Biochemist: A tyrosine flanked by a phenylalanine and an arginine gives one target helix a face both aromatic and charged. The protein is the ECF RNA polymerase sigma factor SigW from Planctomycetota.

Its sequence is: MNEQQEWAIAQGLRAGDPEAWRTFYDTFCERVWRTAARRVGANSADVADVVQETFLAAARSAGQFDPERGPLWAWLTGILRNQVALQFRKKQRHQRIRELGVPSGQDRHEQQRAELAALVREALTELNDDYGSLLTAKYLDEETVEEIAASEQTTTTAVRSKLARARRAFRDAYDQLTTDSPVTNTGQNHDK

The starting 64-residue minibinder is: MSEEEIREVIEFFLELLGSFPPDMSDEEFNAIFLFFVLMFGDDDELLERLRRIRRRRRRRRRRR

This is the structural model for those sequences.
């Protein structure tokens, strides 16, 4: 699809043109569905929800698409990535309510794995949505910094900086969950 | 990280994942994977090795 065709689709979506919406949906539906299924897993209801929310968000955000920042598919995958990250964080919040799996007689490695996964889910739940979406895109979906920059319509420098902040936010959230030590004031980082 | 530290991290990751039956859900695997890449992934070599392990698992699960 060339830039002129992508512009035409975007303008039609902004205008609420049913034919532009049909063309957009027909062009990308199968790719969005397959990509969502690979990322969300085998639960078809979860995949359908992510796909639906992706196209709804795309329709509402069509005025923000800029073909100079990247192709239409890259923009759509950014929206899809955000919806996948929201679904993942929702599932992590639900699983947080459960106890860590501490049944008697389980394998020690299974116990350690379950405890670690629960702490990671808790820490991810505490991140803001922008950080969660970015970390998912980079590490679970293996998007390059260039691809993320195109989908967020920003620079690779800005993406790298935001990644560093998101990783630090995760480390801080995780460290707080795993420590019961009071804040030690040795004159370094303490605020009072 | 030193090469020894990278090896120890990889061995711990594999111990949690590779010595266990393949009944681990994608959600649990991804949570553990994220822990390792977010806590230790500043090292490019470690990140790439962790990604190779995950790609191999994803490929095997797609065949089912």
């Amino acid at each position: 699809m060339n830039e002129q065709q992508e512009w035409a689709i975007a303008q039609g979506l902004r205008a609420g043109d049913p034919e532009a919406w049909r063309t957009f949906y027909d062009t990308f539906c199968e790719r969005v569905w397959r990509t969502a299924a690979r990322r969300v897993g085998a639960n078809s209801a979860d995949v359908a929800d992510v796909v639906q929310e992706t196209f709804l968000a795309a329709a509402r955000s069509a005025g923000q698409f800029d073909p100079e920042r990247g192709p239409l598919w890259a923009w759509l995958t950014g929206i899809l990535r955000n919806q996948v990250a929201l679904q993942f964080r929702k599932k992590q919040r639900h699983q947080r309510i459960r106890e860590l799996g501490v049944p008697s007689g389980q394998d020690r490695h299974e116990q350690q794995r379950a405890e670690l996964a629960a702490l990671v889910r808790e820490a991810l739940t505490e991140l803001n949505d922008d950080y969660g979406s970015l970390l998912t895109a980079k590490y679970l979906d293996e998007e390059t910094v260039e691809e993320i920059a195109a989908s967020e319509q920003t620079t690779t420098t800005a993406v790298r900086s935001k990644l560093a902040r998101a990783r630090r936010a995760f480390r801080d959230a995780y460290d707080q969950l795993t420590t019961d030590s009071p804040v030690t004031n040795t004159g370094q980082n303490h605020d009072k | 990280m030193s090469e020894e530290e990278i090896r120890e991290v990889i061995e711990f990751f594999l111990e949690l994942l590779g010595s266990f039956p393949p009944d681990m859900s994608d959600e649990e695997f991804n949570a553990i994977f994220l822990f390792f890449v977010l806590m230790f992934g500043d090292d490019d070599e470690l990140l790439e090795r962790l990604r190779r392990i995950r790609r191999r698992r994803r490929r095997r699960r797609r065949r089912r």

Structural biologist: That tyrosine is target Y174, and it meets the binder's second helix. Every structure and effect here is a computational prediction, assessed at the interface rather than measured. Each variant carries swaps in the binder and is compared with the incumbent, the best design so far.

Biochemist: Take F to V at position 35 and M to W at position 39, both in helix 2. F35 rests on target L116, V120 and Y174, and M39 on F170, R171 and Y174. Does complementarity improve?

Structural biologist: No, predicted binding worsens greatly, and no reliable pose emerges. Valine may leave a hollow, or tryptophan may crowd its neighbours.

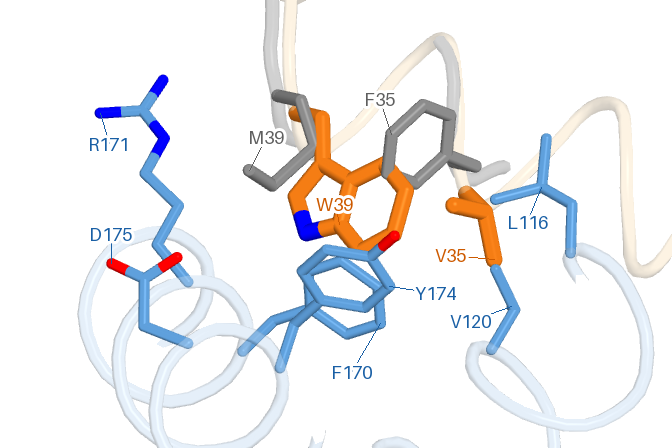
F to V at position 35 and M to W at position 39 near target L116, V120, F170 and Y174, with old side chains gray, new ones orange and target residues blue. Only one of the repeated predictions is pictured each time, with dashes for its possible hydrogen bonds; the discussion ignores those that don't recur across predictions.

Biochemist: Next come M to D at position 39 and R to K at position 54. In helix 3, R54 contacts target L140 and forms a salt bridge with E142. Will this variant bind worse?

Structural biologist: No, about equally in the prediction, so the incumbent stays. The pose shifts, and D39 pairs with target R93 and hydrogen-bonds to H94, while K54 keeps only a hydrogen bond to the L140 backbone. New polar contacts may offset the lost packing.

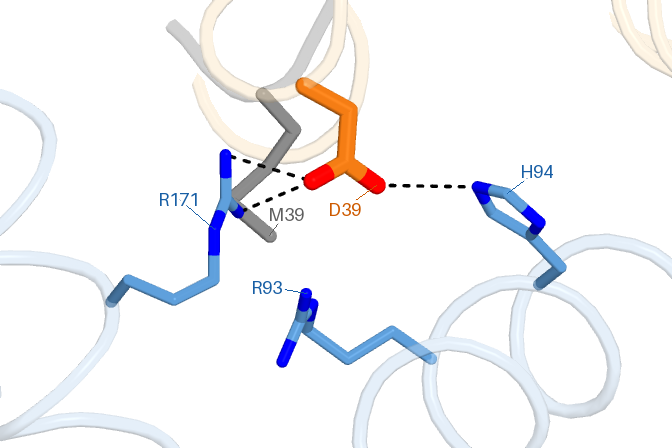
M to D at position 39, with target R93, H94 and R171.

Biochemist: Binder L34 touches target F88 and L140, and loop residue D42 pairs with R167 and R171. What is the predicted consequence of L to Y at position 34 with D to W at position 42?

Structural biologist: Decline. It is large, leaving no dependable pose. Tryptophan cannot form those salt bridges, though the bulkier tyrosine could also be responsible.

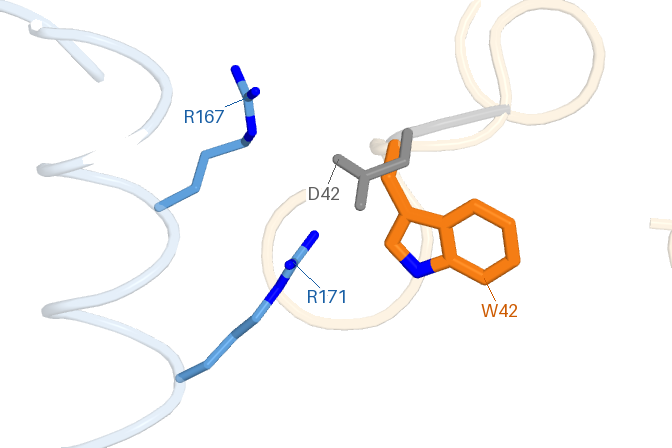
D to W at position 42, with target R167 and R171.

Biochemist: In helix 1, L16 lies against target R113. Say whether L to M at position 16 raises binding alongside F to K at position 35, the ring beside Y174.

Structural biologist: It doesn't; it sharply lowers predicted binding, and the binder's placement becomes uncertain. Burying lysine's charge against target L116 and V120 is a plausible cause.

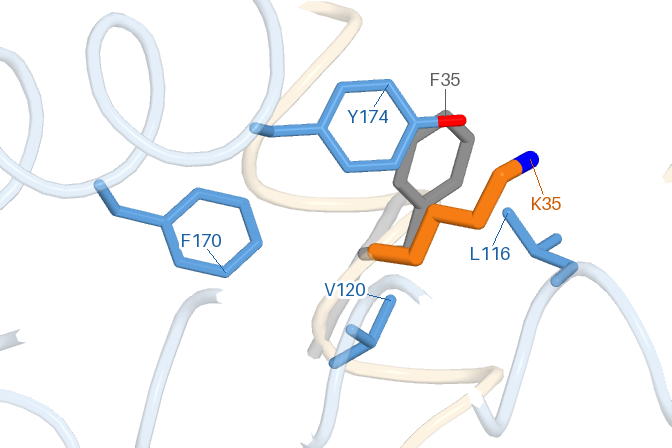
F to K at position 35, with target L116, V120, F170 and Y174.

Biochemist: Binder I32 contacts target R113 and L116, while F36 grazes L116. Is I to E at position 32 with F to V at position 36 enhancing, neutral or detrimental?

Structural biologist: Strongly detrimental to computed affinity. E32 keeps the same neighbours, but V36 has no lasting contact, and the shifted pose loses binder D42's bridge to target R171. Both swaps remove hydrophobic surface, which may unseat helix 2.

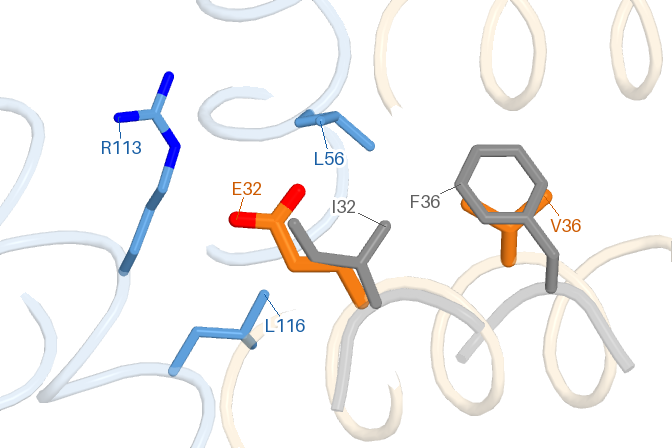
I to E at position 32 and F to V at position 36, with target R113 and L116.

Biochemist: Consider S to T at position 25, a loop site without steady target contact, and M to F at position 39, against target F170, R171 and Y174. Does this outperform the incumbent?

Structural biologist: No, it is predicted to underperform. F39 keeps methionine's partners, but the pose moves, separating binder F20 from target R113 and breaking D42's bridge to target R167. Those losses may matter, but neither swap can be singled out.

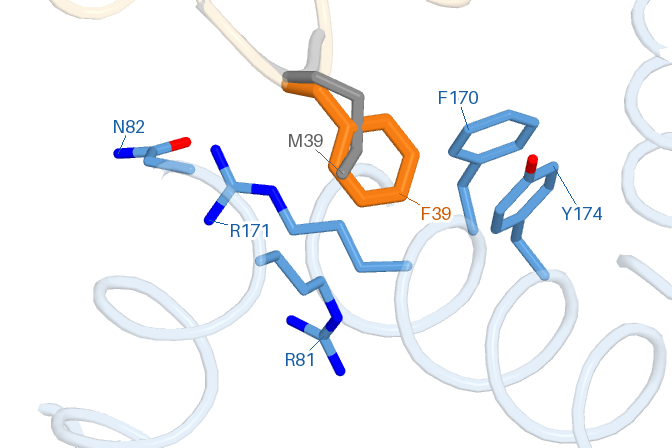
M to F at position 39, with target F170, R171 and Y174.

Biochemist: Binder L38 nestles among target L135, Y139, R167 and F170, near D42's salt bridges. Does L to R at position 38 with D to Y at position 42 improve the fit?

Structural biologist: No, modelled binding is far worse, with no trustworthy pose. Adding a positive charge and removing a negative one probably suits target R167 and R171 poorly.

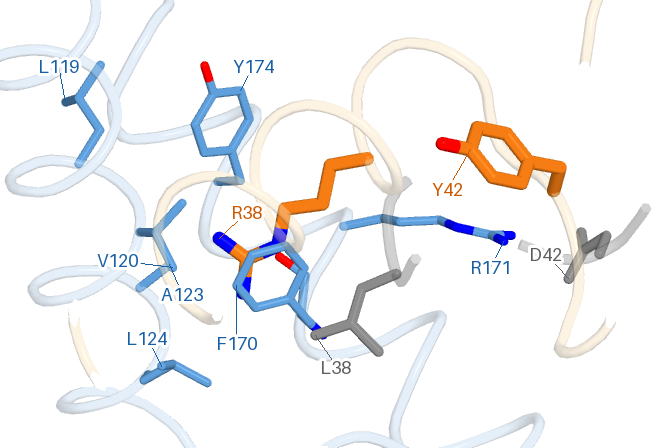
L to R at position 38 and D to Y at position 42, with target V120, L124, F170 and R171.

Biochemist: Now F to Y at position 35, on target L116, V120 and Y174, and L to V at position 46, a helix 3 site with no steady target contact. Is binding going to be worse?

Structural biologist: No, it is predicted to be better, and both swaps enter the incumbent. Y35 keeps those partners, and V46 gains none. As the pose adjusts, binder L16 and E28 gain hydrogen bonds to target R113 and A114 respectively, while binder F20 leaves R113. Tyrosine may preserve ring packing while adding a useful polar edge, though V46 could contribute.

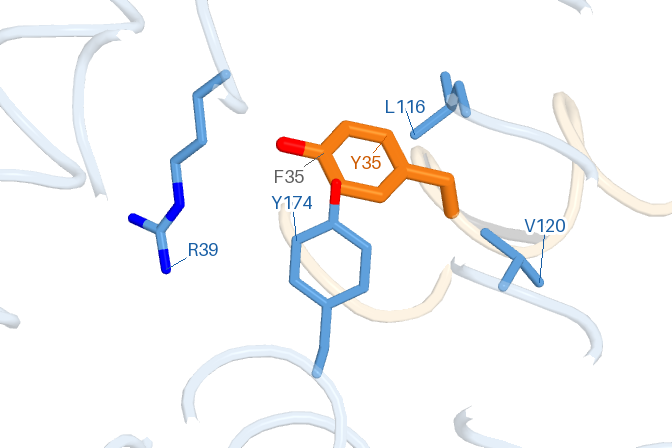
F to Y at position 35, with target L116, V120 and Y174.

Biochemist: Binder A31 touches target A117 and V120, and M39 still meets F170, R171 and Y174. Give me a verdict on A to L at position 31 with M to F at position 39.

Structural biologist: Improvement, as predicted, so both are carried forward. L31 keeps alanine's contacts and reaches target R121, while F39 has the same partners as before. Leucine plausibly fills spare room along the target helix, whereas F39 has now accompanied both a loss and a gain.

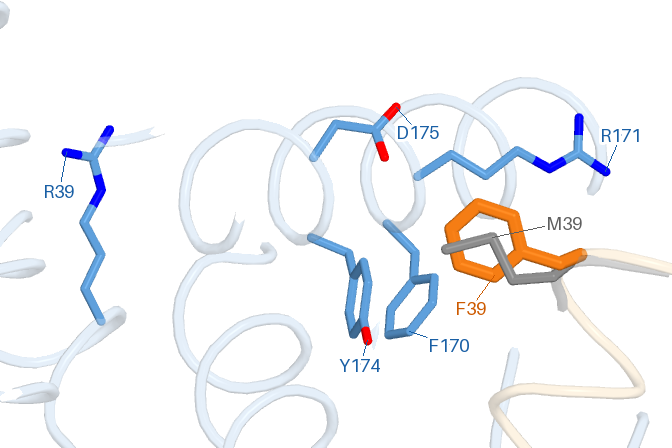
M to F at position 39, with target F170, R171, Y174 and D175.

Biochemist: Binder loop residue D23 brushes target R113, and R57 in helix 3 has no regular target partner. Say whether D to T at position 23 with R to W at position 57 raises binding.

Structural biologist: It doesn't; predicted binding is flat, and neither is kept. T23 only skims target E110 and R113, and W57 finds no partner. Both sites seem peripheral.

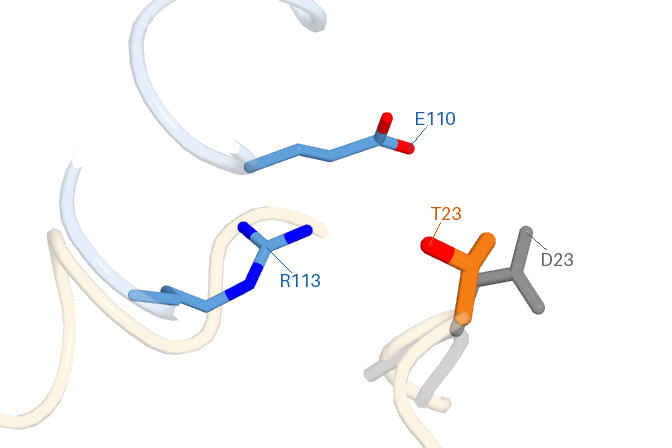
D to T at position 23, with target E110 and R113.

Biochemist: Binder L16 has a backbone hydrogen bond with target R113, and Y35 covers L116, V120 and Y174. How would you classify L to V at position 16 with Y to G at position 35?

Structural biologist: Severely detrimental to expected affinity. V16 just reaches target L116, and G35 scarcely meets V120 and F170. Glycine removes the ring and can destabilize a helix, which likely explains much of the loss.

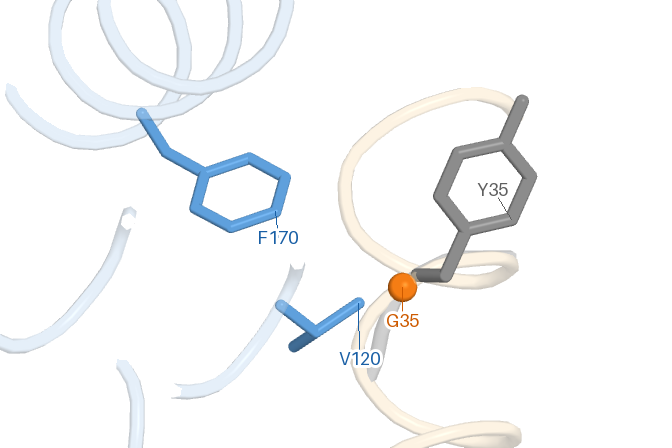
Y to G at position 35, with target V120 and F170.

Biochemist: E11 in binder helix 1 lacks a steady target contact, while loop residue M24 leans on target R113. Does E to R at position 11 with M to L at position 24 beat the incumbent?

Structural biologist: No, they perform alike in the prediction. R11 stays off the interface and L24 only grazes target R113, but binder E28 gains a salt bridge with that arginine, perhaps compensating.

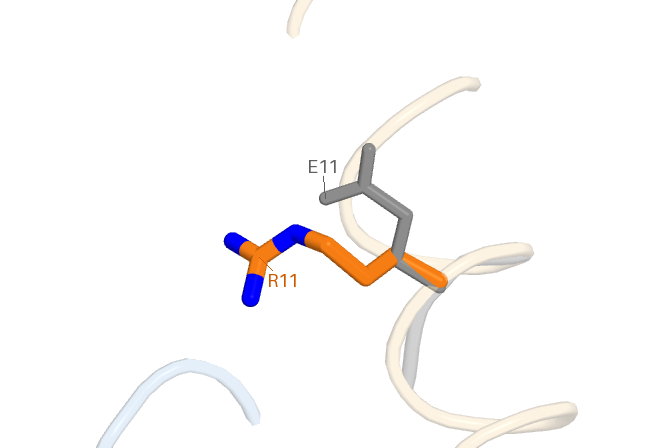
E to R at position 11, with no target residue near enough to draw.

Biochemist: What about F to M at position 39, against target F170, R171 and Y174, with R to W at position 57, off the interface? Does complementarity improve?

Structural biologist: No, computed binding is essentially unchanged, so F39 stays. Methionine meets the same residues, and W57 remains unengaged. This suggests that L31 supplies most of the gain it shares with F39.

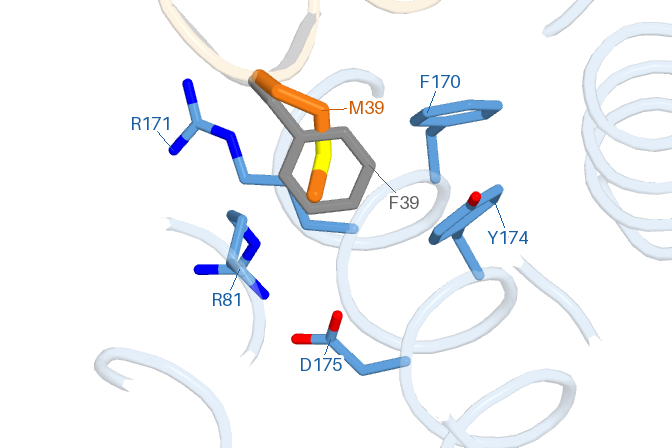
F to M at position 39, with target F170, R171 and Y174.

Biochemist: In the incumbent, E15 touches target H109 and E27 pairs with target R121. Will E to S at position 15 with E to D at position 27 bind worse?

Structural biologist: No, about equally, as modelled. S15 hardly reaches H109, but D27 keeps the salt bridge. The histidine contact seems minor, and a shorter acid appears sufficient.

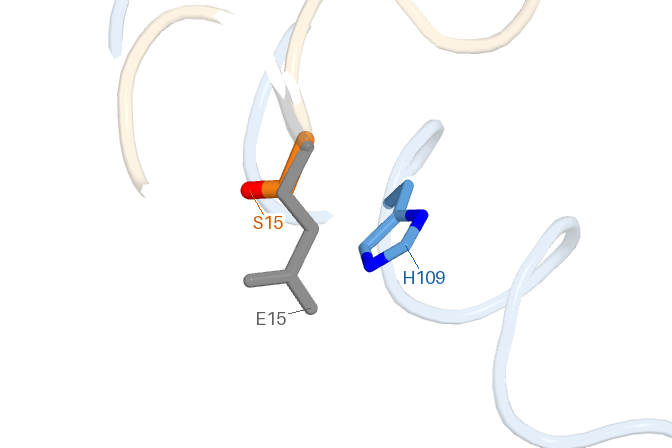
E to S at position 15, with target H109.

Biochemist: Binder L34 sits on target L140, and V37 on Y139. A verdict on L to Y at position 34 with V to F at position 37?

Structural biologist: Decline. The predicted drop is steep, without a credible pose. The rings may be too bulky here; both variants containing Y34 fare badly, though neither isolates it.

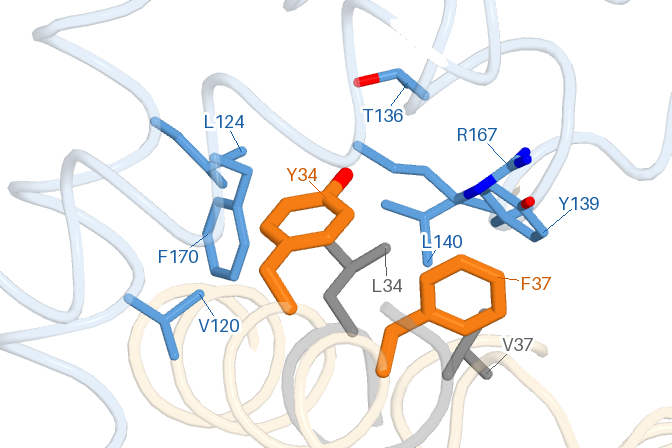
L to Y at position 34 and V to F at position 37, with target Y139, L140 and F170.

Biochemist: Binder F33 also meets target L140, and L47 in helix 3 meets Y139. Does F to E at position 33 with L to Q at position 47 raise binding?

Structural biologist: It doesn't; predicted binding falls a long way, and no clear pose remains. Polar side chains probably cover this hydrophobic patch poorly, and might also weaken the binder's fold.

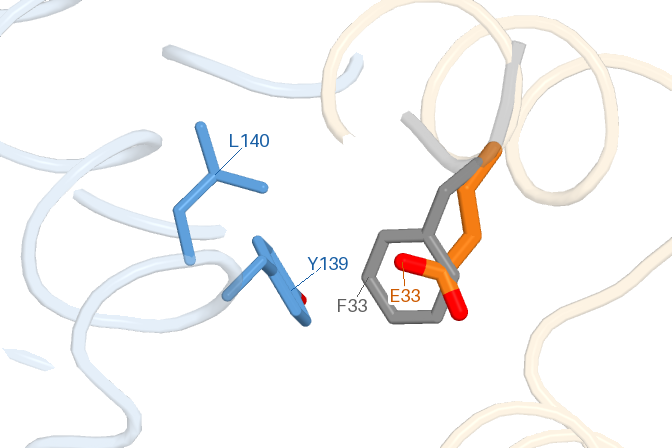
F to E at position 33, with target Y139 and L140.

Biochemist: Binder L16 has its backbone bond with target R113, which L17 lightly touches. Classify L to Q at position 16 with L to W at position 17.

Structural biologist: Highly detrimental to predicted affinity. W17 settles against target R113 and L116, but Q16 loses steady contact, and binder E15 and D42 lose their holds on target H109 and R171. Tryptophan may lever the binder out of position, or the leucine at 16 may be missed.

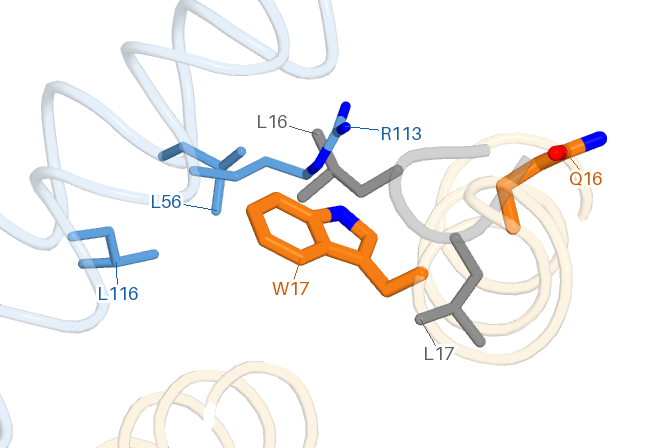
L to Q at position 16 and L to W at position 17, with target R113 and L116.

Biochemist: Binder Y35 lies on target L116, V120 and Y174, and F36 skims L116. Does Y to V at position 35 with F to Y at position 36 outperform the incumbent?

Structural biologist: No, it underperforms badly in the prediction, with no convincing pose. Every variant lacking a ring at 35 fares far worse, which points to that loss, although each carries another swap.

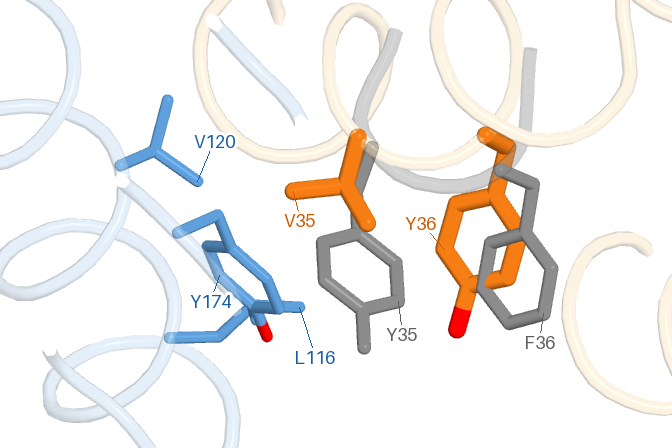
Y to V at position 35 and F to Y at position 36, with target L116, V120 and Y174.

Biochemist: Which design comes out best?

Structural biologist: The one combining A to L at position 31, F to Y at position 35, M to F at position 39 and L to V at position 46. Its interface is confidently modelled, and its predicted binding is far better than the starting design's.

Its sequence is: MSEEEIREVIEFFLELLGSFPPDMSDEEFNLIFLYFVLFFGDDDEVLERLRRIRRRRRRRRRRR

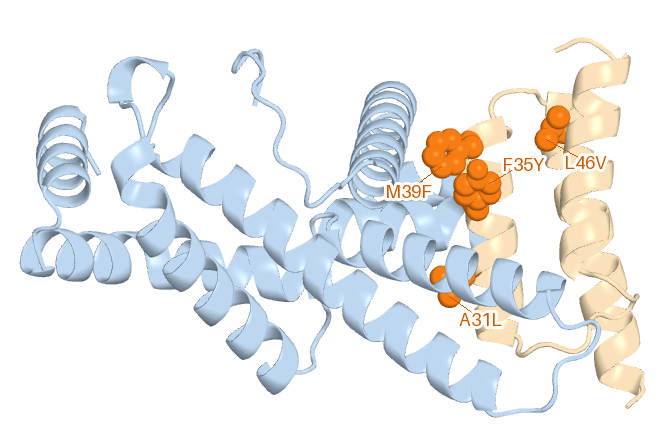
The whole final complex, with the target pale blue, the binder pale orange and the side chains that differ from the start as orange spheres.

Biochemist: So what does this target want from a binder?

Structural biologist: The predictions favor a hydrophobic second helix, with leucine at 31 reaching target R121, an aromatic at 35 against L116, V120 and Y174, and leucine at 38 between Y139 and F170. Phenylalanine or methionine serves at 39. Binder F33, L34, V37 and L47 cover target Y139 and L140. Around them, binder acids at 27 and 42 meet target arginines, and binder arginines at 54 and 55 meet target E142.

Because the swaps come in pairs, individual blame is tentative. Still, the predictions favor keeping the leucines at 16 and 17, the ring at 35 and the acid at 42, while avoiding charges at 32, 33, 35 and 38 and bulky rings at 34 and 37.